# Editing an antibody against a Burkholderiales transposase-like protein

Target, a transposase-like protein from Burkholderiales: MNATTVAVDLAKSVFQVAEADAQGRITNSHRLTRTQFERFFANRQVDRVVMEACGSAHHWARSLTGRGLPVRLLPPAHVRRYCLRNKTDAADCAALLEAHRNPKIRDVRIKSVEQQAL

Starting antibody Fv, with heavy (HC) and light (LC) chains each numbered sequentially: VH: QVQLVQSGAEVKETGESLNISCKVSGNSSTRHWMSWVRQMPGNGLEWMGRIYLRDSDTNYRPSFQGHVTISADKSTSTAYLQWRSLKASDTAMYYCARTERIRDPKNKLLGSFLIWGQGTMVTVSS VL: EIVMTQSPLTLPVTPGAPASISCRSSQSLLDGFGITPVDWYLQKPGQSPQLLIYLVSNRASGVPDRFSGSGSGTDFTLKISRVEAEDVGVYYCMQAGLYKDFGQGTRLEIK

Predicted complex (target, then binder):
Amino acid sequence: MNATTVAVDLAKSVFQVAEADAQGRITNSHRLTRTQFERFFANRQVDRVVMEACGSAHHWARSLTGRGLPVRLLPPAHVRRYCLRNKTDAADCAALLEAHRNPKIRDVRIKSVEQQAL
Amino acid sequence: QVQLVQSGAEVKETGESLNISCKVSGNSSTRHWMSWVRQMPGNGLEWMGRIYLRDSDTNYRPSFQGHVTISADKSTSTAYLQWRSLKASDTAMYYCARTERIRDPKNKLLGSFLIWGQGTMVTVSS
Amino acid sequence: EIVMTQSPLTLPVTPGAPASISCRSSQSLLDGFGITPVDWYLQKPGQSPQLLIYLVSNRASGVPDRFSGSGSGTDFTLKISRVEAEDVGVYYCMQAGLYKDFGQGTRLEIK
Repeated sequence: MNATTVAVDLAKSVFQVAEADAQGRITNSHRLTRTQFERFFANRQVDRVVMEACGSAHHWARSLTGRGLPVRLLPPAHVRRYCLRNKTDAADCAALLEAHRNPKIRDVRIKSVEQQAL
Repeated sequence: QVQLVQSGAEVKETGESLNISCKVSGNSSTRHWMSWVRQMPGNGLEWMGRIYLRDSDTNYRPSFQGHVTISADKSTSTAYLQWRSLKASDTAMYYCARTERIRDPKNKLLGSFLIWGQGTMVTVSS
Repeated sequence: EIVMTQSPLTLPVTPGAPASISCRSSQSLLDGFGITPVDWYLQKPGQSPQLLIYLVSNRASGVPDRFSGSGSGTDFTLKISRVEAEDVGVYYCMQAGLYKDFGQGTRLEIK
């Protein structure tokens, strides 16, 4: 059983993806197109997908959750506490993984299209 | 083969509590969402919410939020639907259903209910 | 919440005749990956629902090829090329996004 947490940092045209082991250590990193991102999950055992609850994250979270992937949205303020000084996409995935491991951080509820418009 | 086996029919009175169950039998990974679906007499299907068996992450349809509680015991691969205080309007057939995630690259995604429980009839009288 | 509207709600069909059931969503169902997650389910009398069609047009395992699905945008159709007695039951479309929203159902009857 390959238990894997997958952190996803969303950019306009690129998906920065980091896989982590049970200890939260990054084992692989990827820079994916949308099509590659979709196929990334088709052949993998994934315990949790983690994203920052910002901008477009609710849109992608709705799509992934509807397709059966276990998505967790993390509050931006809490993720920011783990950010390294260098604000690369890979560093953002590392911050997501660190925040995910903190049991005191509560998830942000994934909003419907209707809820997000309010 | 994987099966969803639900607890038996219930006849209750308004104000009583109730807990019905849905157990996965056979080869049972906990990496699945289990949903509850209500069917009131003479009516269609209504999705109520879901729980991820591995960690009990729970999502409710907003209209059911606060009216029922969905829970799970991952050690027994069992999901539960619970009422603190039943109303006559809770009279319905309740199904559990499981979404599948196929690893086959040709199947891009599955949010579909491939496996259904047999249903639990709940009758609430005043 | 996405409203899935089926028509007709009751469909009497002569054995051997074709049948067609319409389902319309209140908004586009195209997701961020360009996929439209629309399913069709059949609930035969006294049984649990069963999956017939997933992702608009793909038949589930064991579903006869007389069943077909089509559609795009907000309009979706289930067709049965030749109705048999075993096809009696209630047909539901469903959008399989974040929440699952069923249509109100179409009761297929043999007349």

However plausible they seem, all structures and binding effects here are predictions, not measurements.

## Mutant 1

Problem: What does HC W33Y, in CDR-H1, do to the starting design?

Solution: It outperforms the start in silico and becomes the incumbent. Tyrosine lies against target G68 and P70, just as tryptophan does. The smaller ring may fit this loop better, but the contacts leave the gain unexplained.

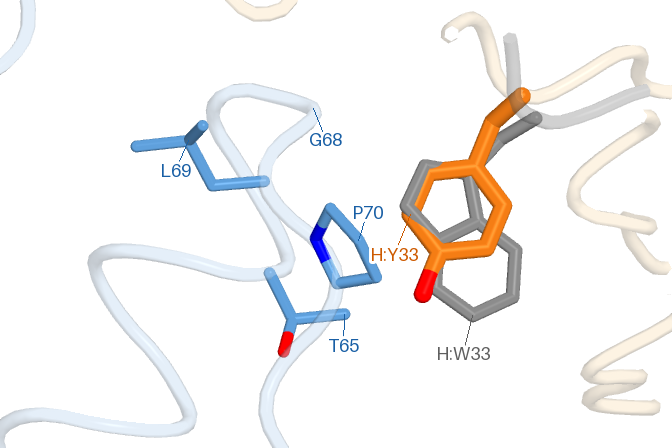
HC W33Y near target G68 and P70, with the old side chain gray, the new orange and the target blue. Here and below, any dashes link polar atoms that lie close in one sampled model; some don't hold up in repeat predictions, and the text doesn't count them.

## Mutant 2

Problem: How does HC D55E/D57Y/L109Y with LC F33P fare?

Solution: It underperforms badly in silico, with no reliable binding mode. In the incumbent, both HC aspartates pair with target R48, HC L109 contacts target F41 and R67, and LC F33 covers target F37, E38, W60, S63, L64 and R67. Any edit could be responsible.

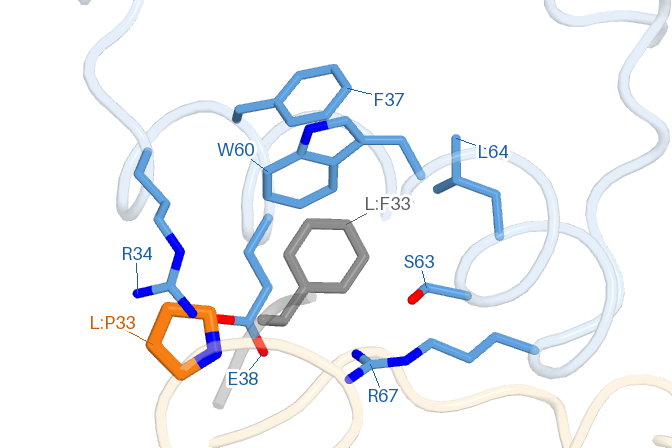
LC F33P overlaid on the earlier pose, near target W60 and L64.

## Mutant 3

Problem: What follows from HC R103E/L109F with LC D31V/F33W?

Solution: The mutant falls far short in silico and cannot be placed reliably. Valine removes the charge that pairs LC D31 with target R67, while larger side chains at HC 109 and LC 33 might crowd that same arginine. HC R103 only grazes the target beforehand.

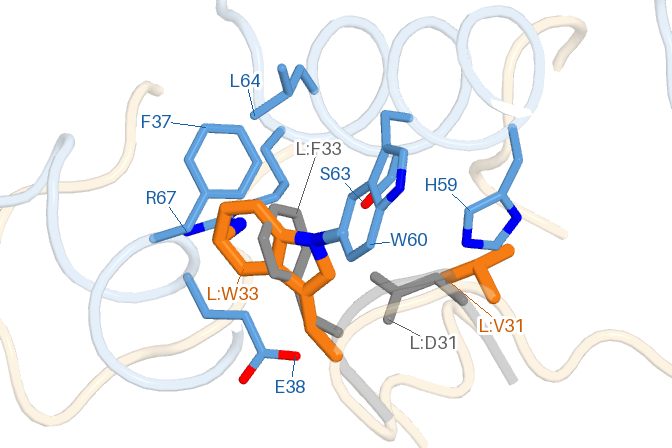
LC F33W/D31V near target W60, S63 and R67.

## Mutant 4

Problem: Does HC R50N, in CDR-H2, with LC L98I, in CDR-L3, help?

Solution: No, it underperforms heavily in silico. HC 50 loses a faint contact with target T65, while LC I98 keeps target R62 and T65 and adds I110. These small shifts do not explain the drop.

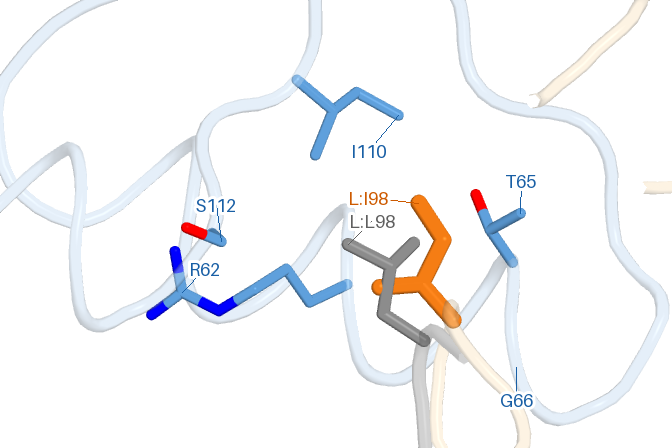
LC L98I near target R62, T65 and I110.

## Mutant 5

Problem: How does HC R101V, in CDR-H3, with LC G32Q, in CDR-L1, compare?

Solution: It roughly ties the incumbent in silico and is not kept. HC V101 still meets target G68 and L69 but loses arginine's hydrogen bond to the target V46 backbone. LC Q32 retains the backbone bond to target R34, trading the one to S63 for packing against H59 and W60. Gains and losses may cancel.

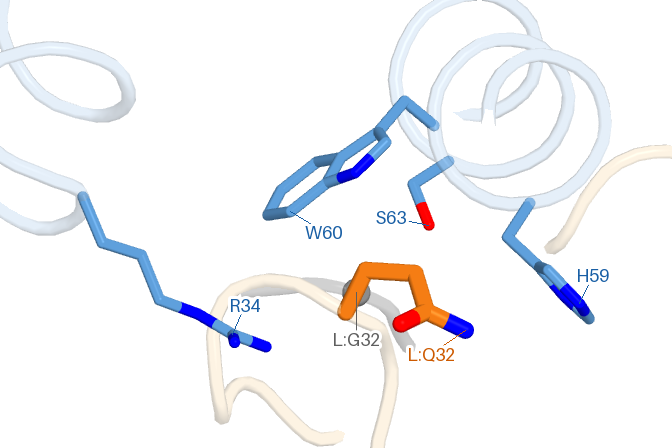
LC G32Q near target R34, H59, W60 and S63.

## Mutant 6

Problem: What is the effect of HC R54H with LC L98S?

Solution: The pair underperforms in silico. Histidine, shorter and mostly neutral, loses HC R54's salt bridge to target D47. LC S98 hydrogen-bonds to target T65 and the R62 backbone, which may not repay the lost charge pair and leucine's nonpolar bulk.

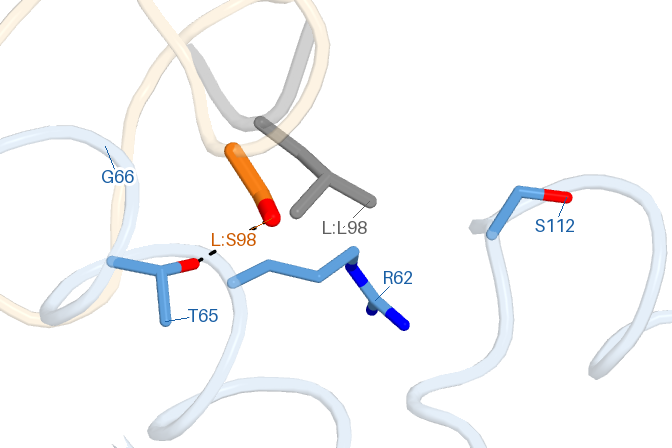
LC L98S near target R62 and T65.

## Mutant 7

Problem: What happens with HC R31E/N59S/N107M and LC G97Y?

Solution: In silico it underperforms severely, leaving its placement uncertain. HC R31 hydrogen-bonds to target Q45 and pairs with D47, which could repel a glutamate. The other positions start with only marginal contacts, though tyrosine adds considerable bulk near target G66.

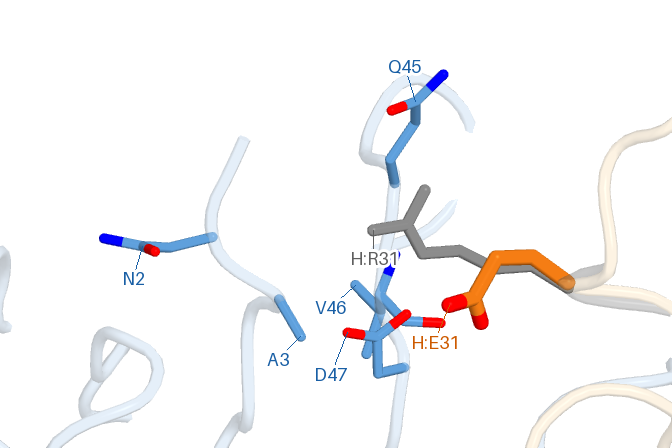
HC R31E overlaid on the earlier pose, near target Q45 and D47.

## Mutant 8

Problem: Where does HC N107I with LC D31Q stand?

Solution: About level in silico, so the incumbent stays. LC Q31 loses the salt bridge to target R67 and only brushes S63, while HC 107 gives up faint contacts with target A42 and N43. HC D57 also parts from target R48, suggesting that neither bridge is indispensable.

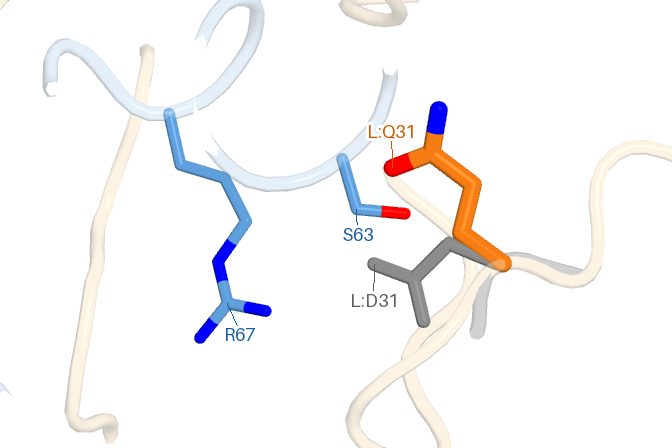
LC D31Q near target S63 and R67.

## Mutant 9

Problem: How does HC L109Y, in CDR-H3, with LC D31H perform?

Solution: It underperforms by a wide margin in silico, without a dependable binding mode. Both original residues contact target R67. Since the LC D31 bridge appears expendable, crowding by the new rings is a plausible cause.

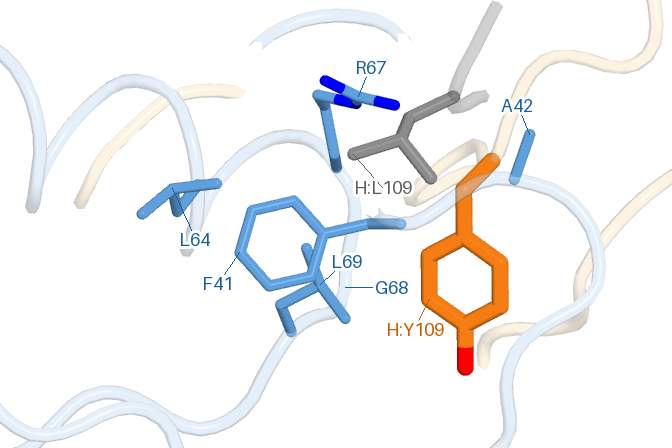
HC L109Y near target F41 and R67.

## Mutant 10

Problem: What does HC Y52I, in CDR-H2, do alone?

Solution: This edit underperforms in silico. Isoleucine still touches target P70, but HC R54 stops packing against target D47 and HC D57 loses its bridge to target R48. The flat ring may both suit the proline and position its own loop.

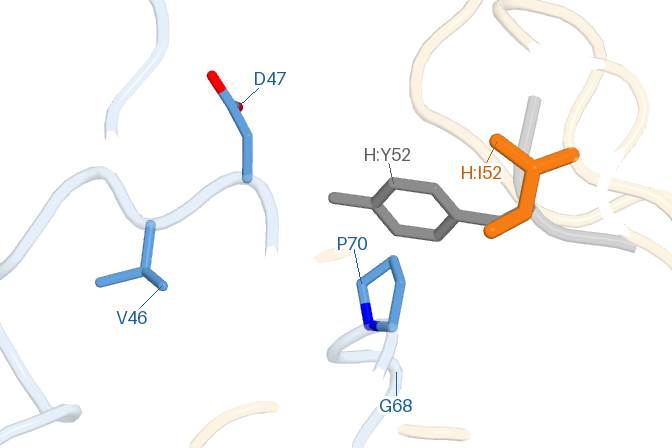
HC Y52I near target D47 and P70.

## Mutant 11

Problem: How does HC D57E with LC F33K fare?

Solution: Far behind the incumbent in silico, it has no trustworthy placement. Glutamate preserves the charge facing target R48. Lysine is the likelier culprit, bringing positive charge to target W60 and L64, right beside R67.

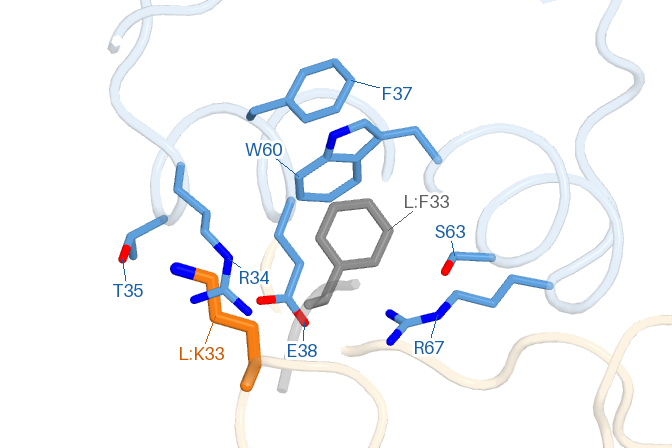
LC F33K overlaid on the earlier pose, near target W60 and R67.

## Mutant 12

Problem: What comes of HC R31W, in CDR-H1?

Solution: It performs about equally in silico and is set aside. Tryptophan gives up the hydrogen bond to target Q45 and the bridge to D47, spreading over A3, Q45, V46 and D47 instead. Broad packing apparently substitutes for charge here.

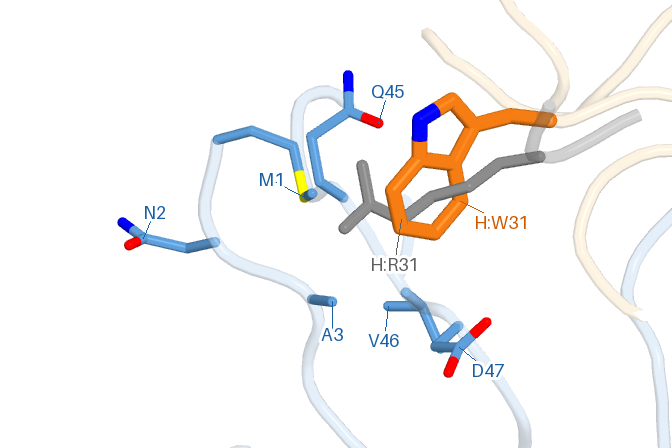
HC R31W near target A3, Q45, V46 and D47.

## Mutant 13

Problem: Is HC R31N/Y52V with LC D31T/G34Q an improvement?

Solution: No, it underperforms in silico. HC N31 swaps its salt bridge for hydrogen bonds to target D47, HC V52 and LC T31 lose steady contact, and LC Q34 merely skims target E38. HC R54 and D57 lose the same contacts as with HC Y52I, again suggesting that the ring supports CDR-H2.

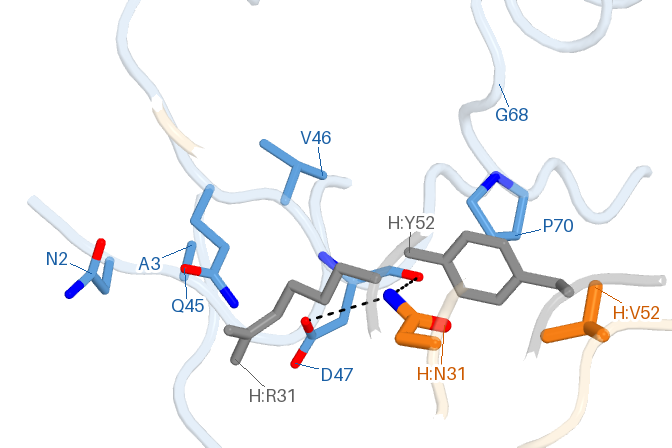
HC R31N/Y52V near target D47 and P70.

## Mutant 14

Problem: What results from LC D31K/G97L?

Solution: The mutant underperforms sharply in silico. LC K31 loses target S63 and R67, plausibly through repulsion by the arginine, while LC L97 only grazes target R62 and G66. Also gone are LC G32's bond to target S63 and HC D57's bridge to target R48.

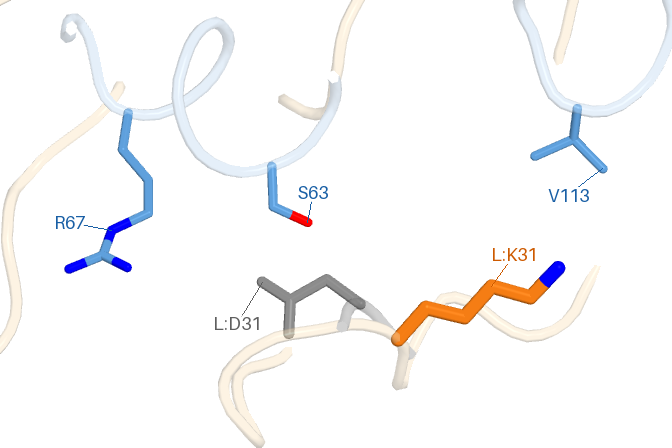
LC D31K near target S63 and R67.

## Mutant 15

Problem: How does HC D57E/L110Y with LC F33L/L98W compare?

Solution: It is on a par with the incumbent in silico and is not adopted. HC E57 keeps the bridge to target R48, and HC Y110 remains peripheral. LC L33 holds target W60, S63, L64 and R67 but not F37 or E38, while LC W98 adds target I110. Both LC sites seem to tolerate some hydrophobic replacements.

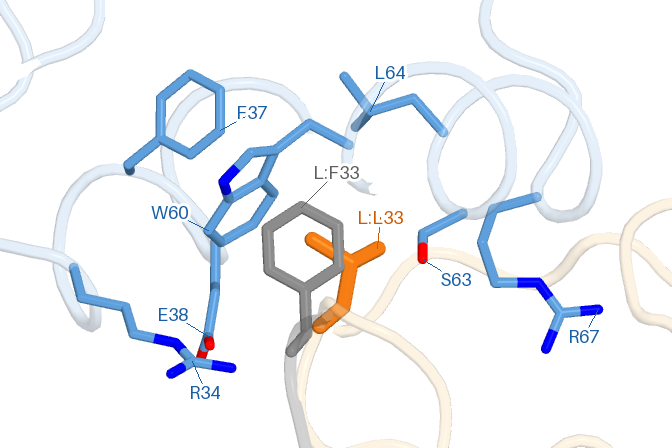
LC F33L near target W60, L64 and R67.

## Mutant 16

Problem: What does HC G111A, in CDR-H3, with LC G32A achieve?

Solution: It outperforms the incumbent in silico and replaces it. HC A111 now rests against target R67. LC A32 reaches target H59 and W60 while keeping the backbone bonds to both R34 and S63, unlike glutamine. Elsewhere, HC Y52 gains a hydrogen bond to the target V46 backbone, and HC R103 to target N43. Either methyl group may fill a gap or steady its loop.

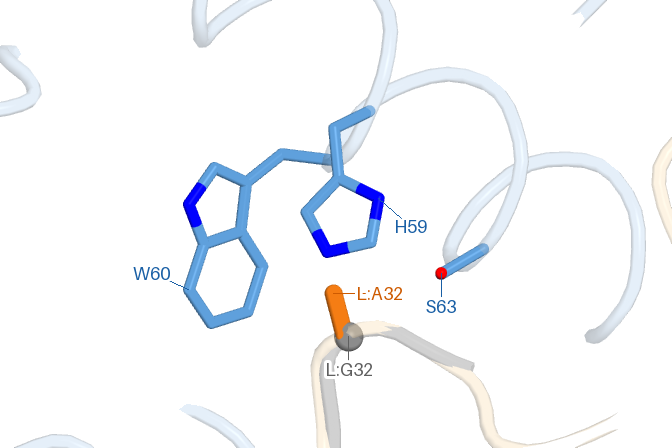
LC G32A near target H59, W60 and S63.

## Mutant 17

Problem: How does HC K108R/F113T with LC I35L/A96N fare?

Solution: Outperforming in silico, it becomes the incumbent. HC 108 shifts from target E38 to R39, while the other edited residues make little or no contact. HC S112 now bonds to the target G66 backbone and takes over packing against R67 from HC A111; HC Y52 gains a bond to the target D47 backbone. The loops may have resettled, but no single edit can be credited.

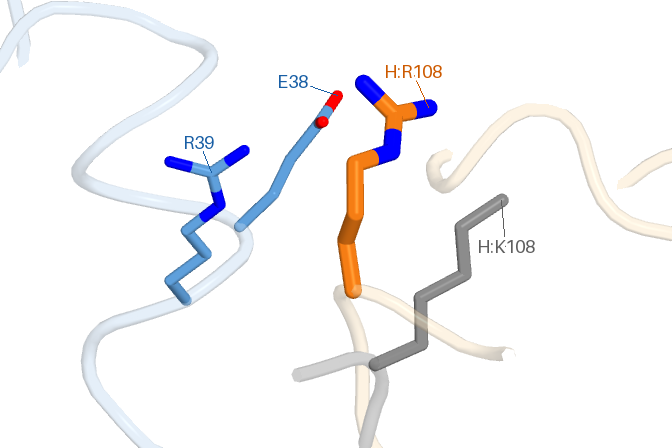
HC K108R near target E38 and R39.

## What the predictions favor

The best design carries HC W33Y/K108R/G111A/F113T and LC G32A/I35L/A96N, and far outperforms the start in silico.

Final sequence: VH: QVQLVQSGAEVKETGESLNISCKVSGNSSTRHYMSWVRQMPGNGLEWMGRIYLRDSDTNYRPSFQGHVTISADKSTSTAYLQWRSLKASDTAMYYCARTERIRDPKNRLLASTLIWGQGTMVTVSS VL: EIVMTQSPLTLPVTPGAPASISCRSSQSLLDAFGLTPVDWYLQKPGQSPQLLIYLVSNRASGVPDRFSGSGSGTDFTLKISRVEAEDVGVYYCMQNGLYKDFGQGTRLEIK

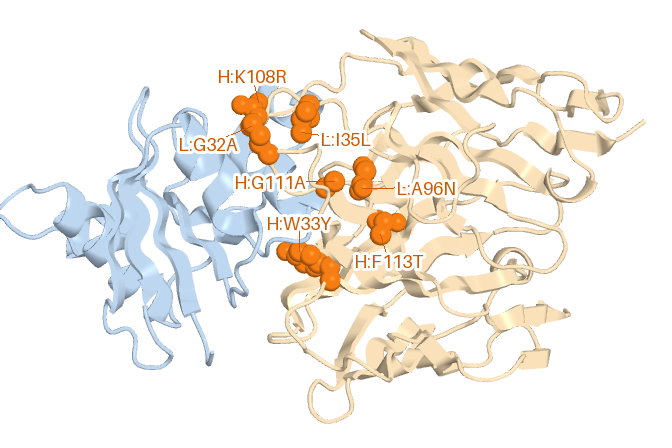
The final complex, with the target pale blue, the binder pale orange and side chains changed from the start as orange spheres.

Around target G68 and P70, the predictions favor tyrosines at HC 33 and 52. Target D47 suits arginine at HC 54 and arginine or tryptophan at HC 31, while target R48 suits acidic residues at HC 55 and 57.

Along the target helix bearing W60, S63 and L64, they favor a small residue at LC 32 that preserves backbone bonds, and phenylalanine or leucine at LC 33. Target R67 pairs with LC D31, though glutamine is tolerated, and HC S112 bonds to the backbone beside it. Near target R62 and I110, leucine or tryptophan serves at LC 98.

The clearest edit to avoid is HC Y52I. Negative charge at HC 31, positive charge at LC 31 or 33, aromatic rings at HC 109 and bulk at LC 97 also accompany poor predictions, though each appears only alongside other edits.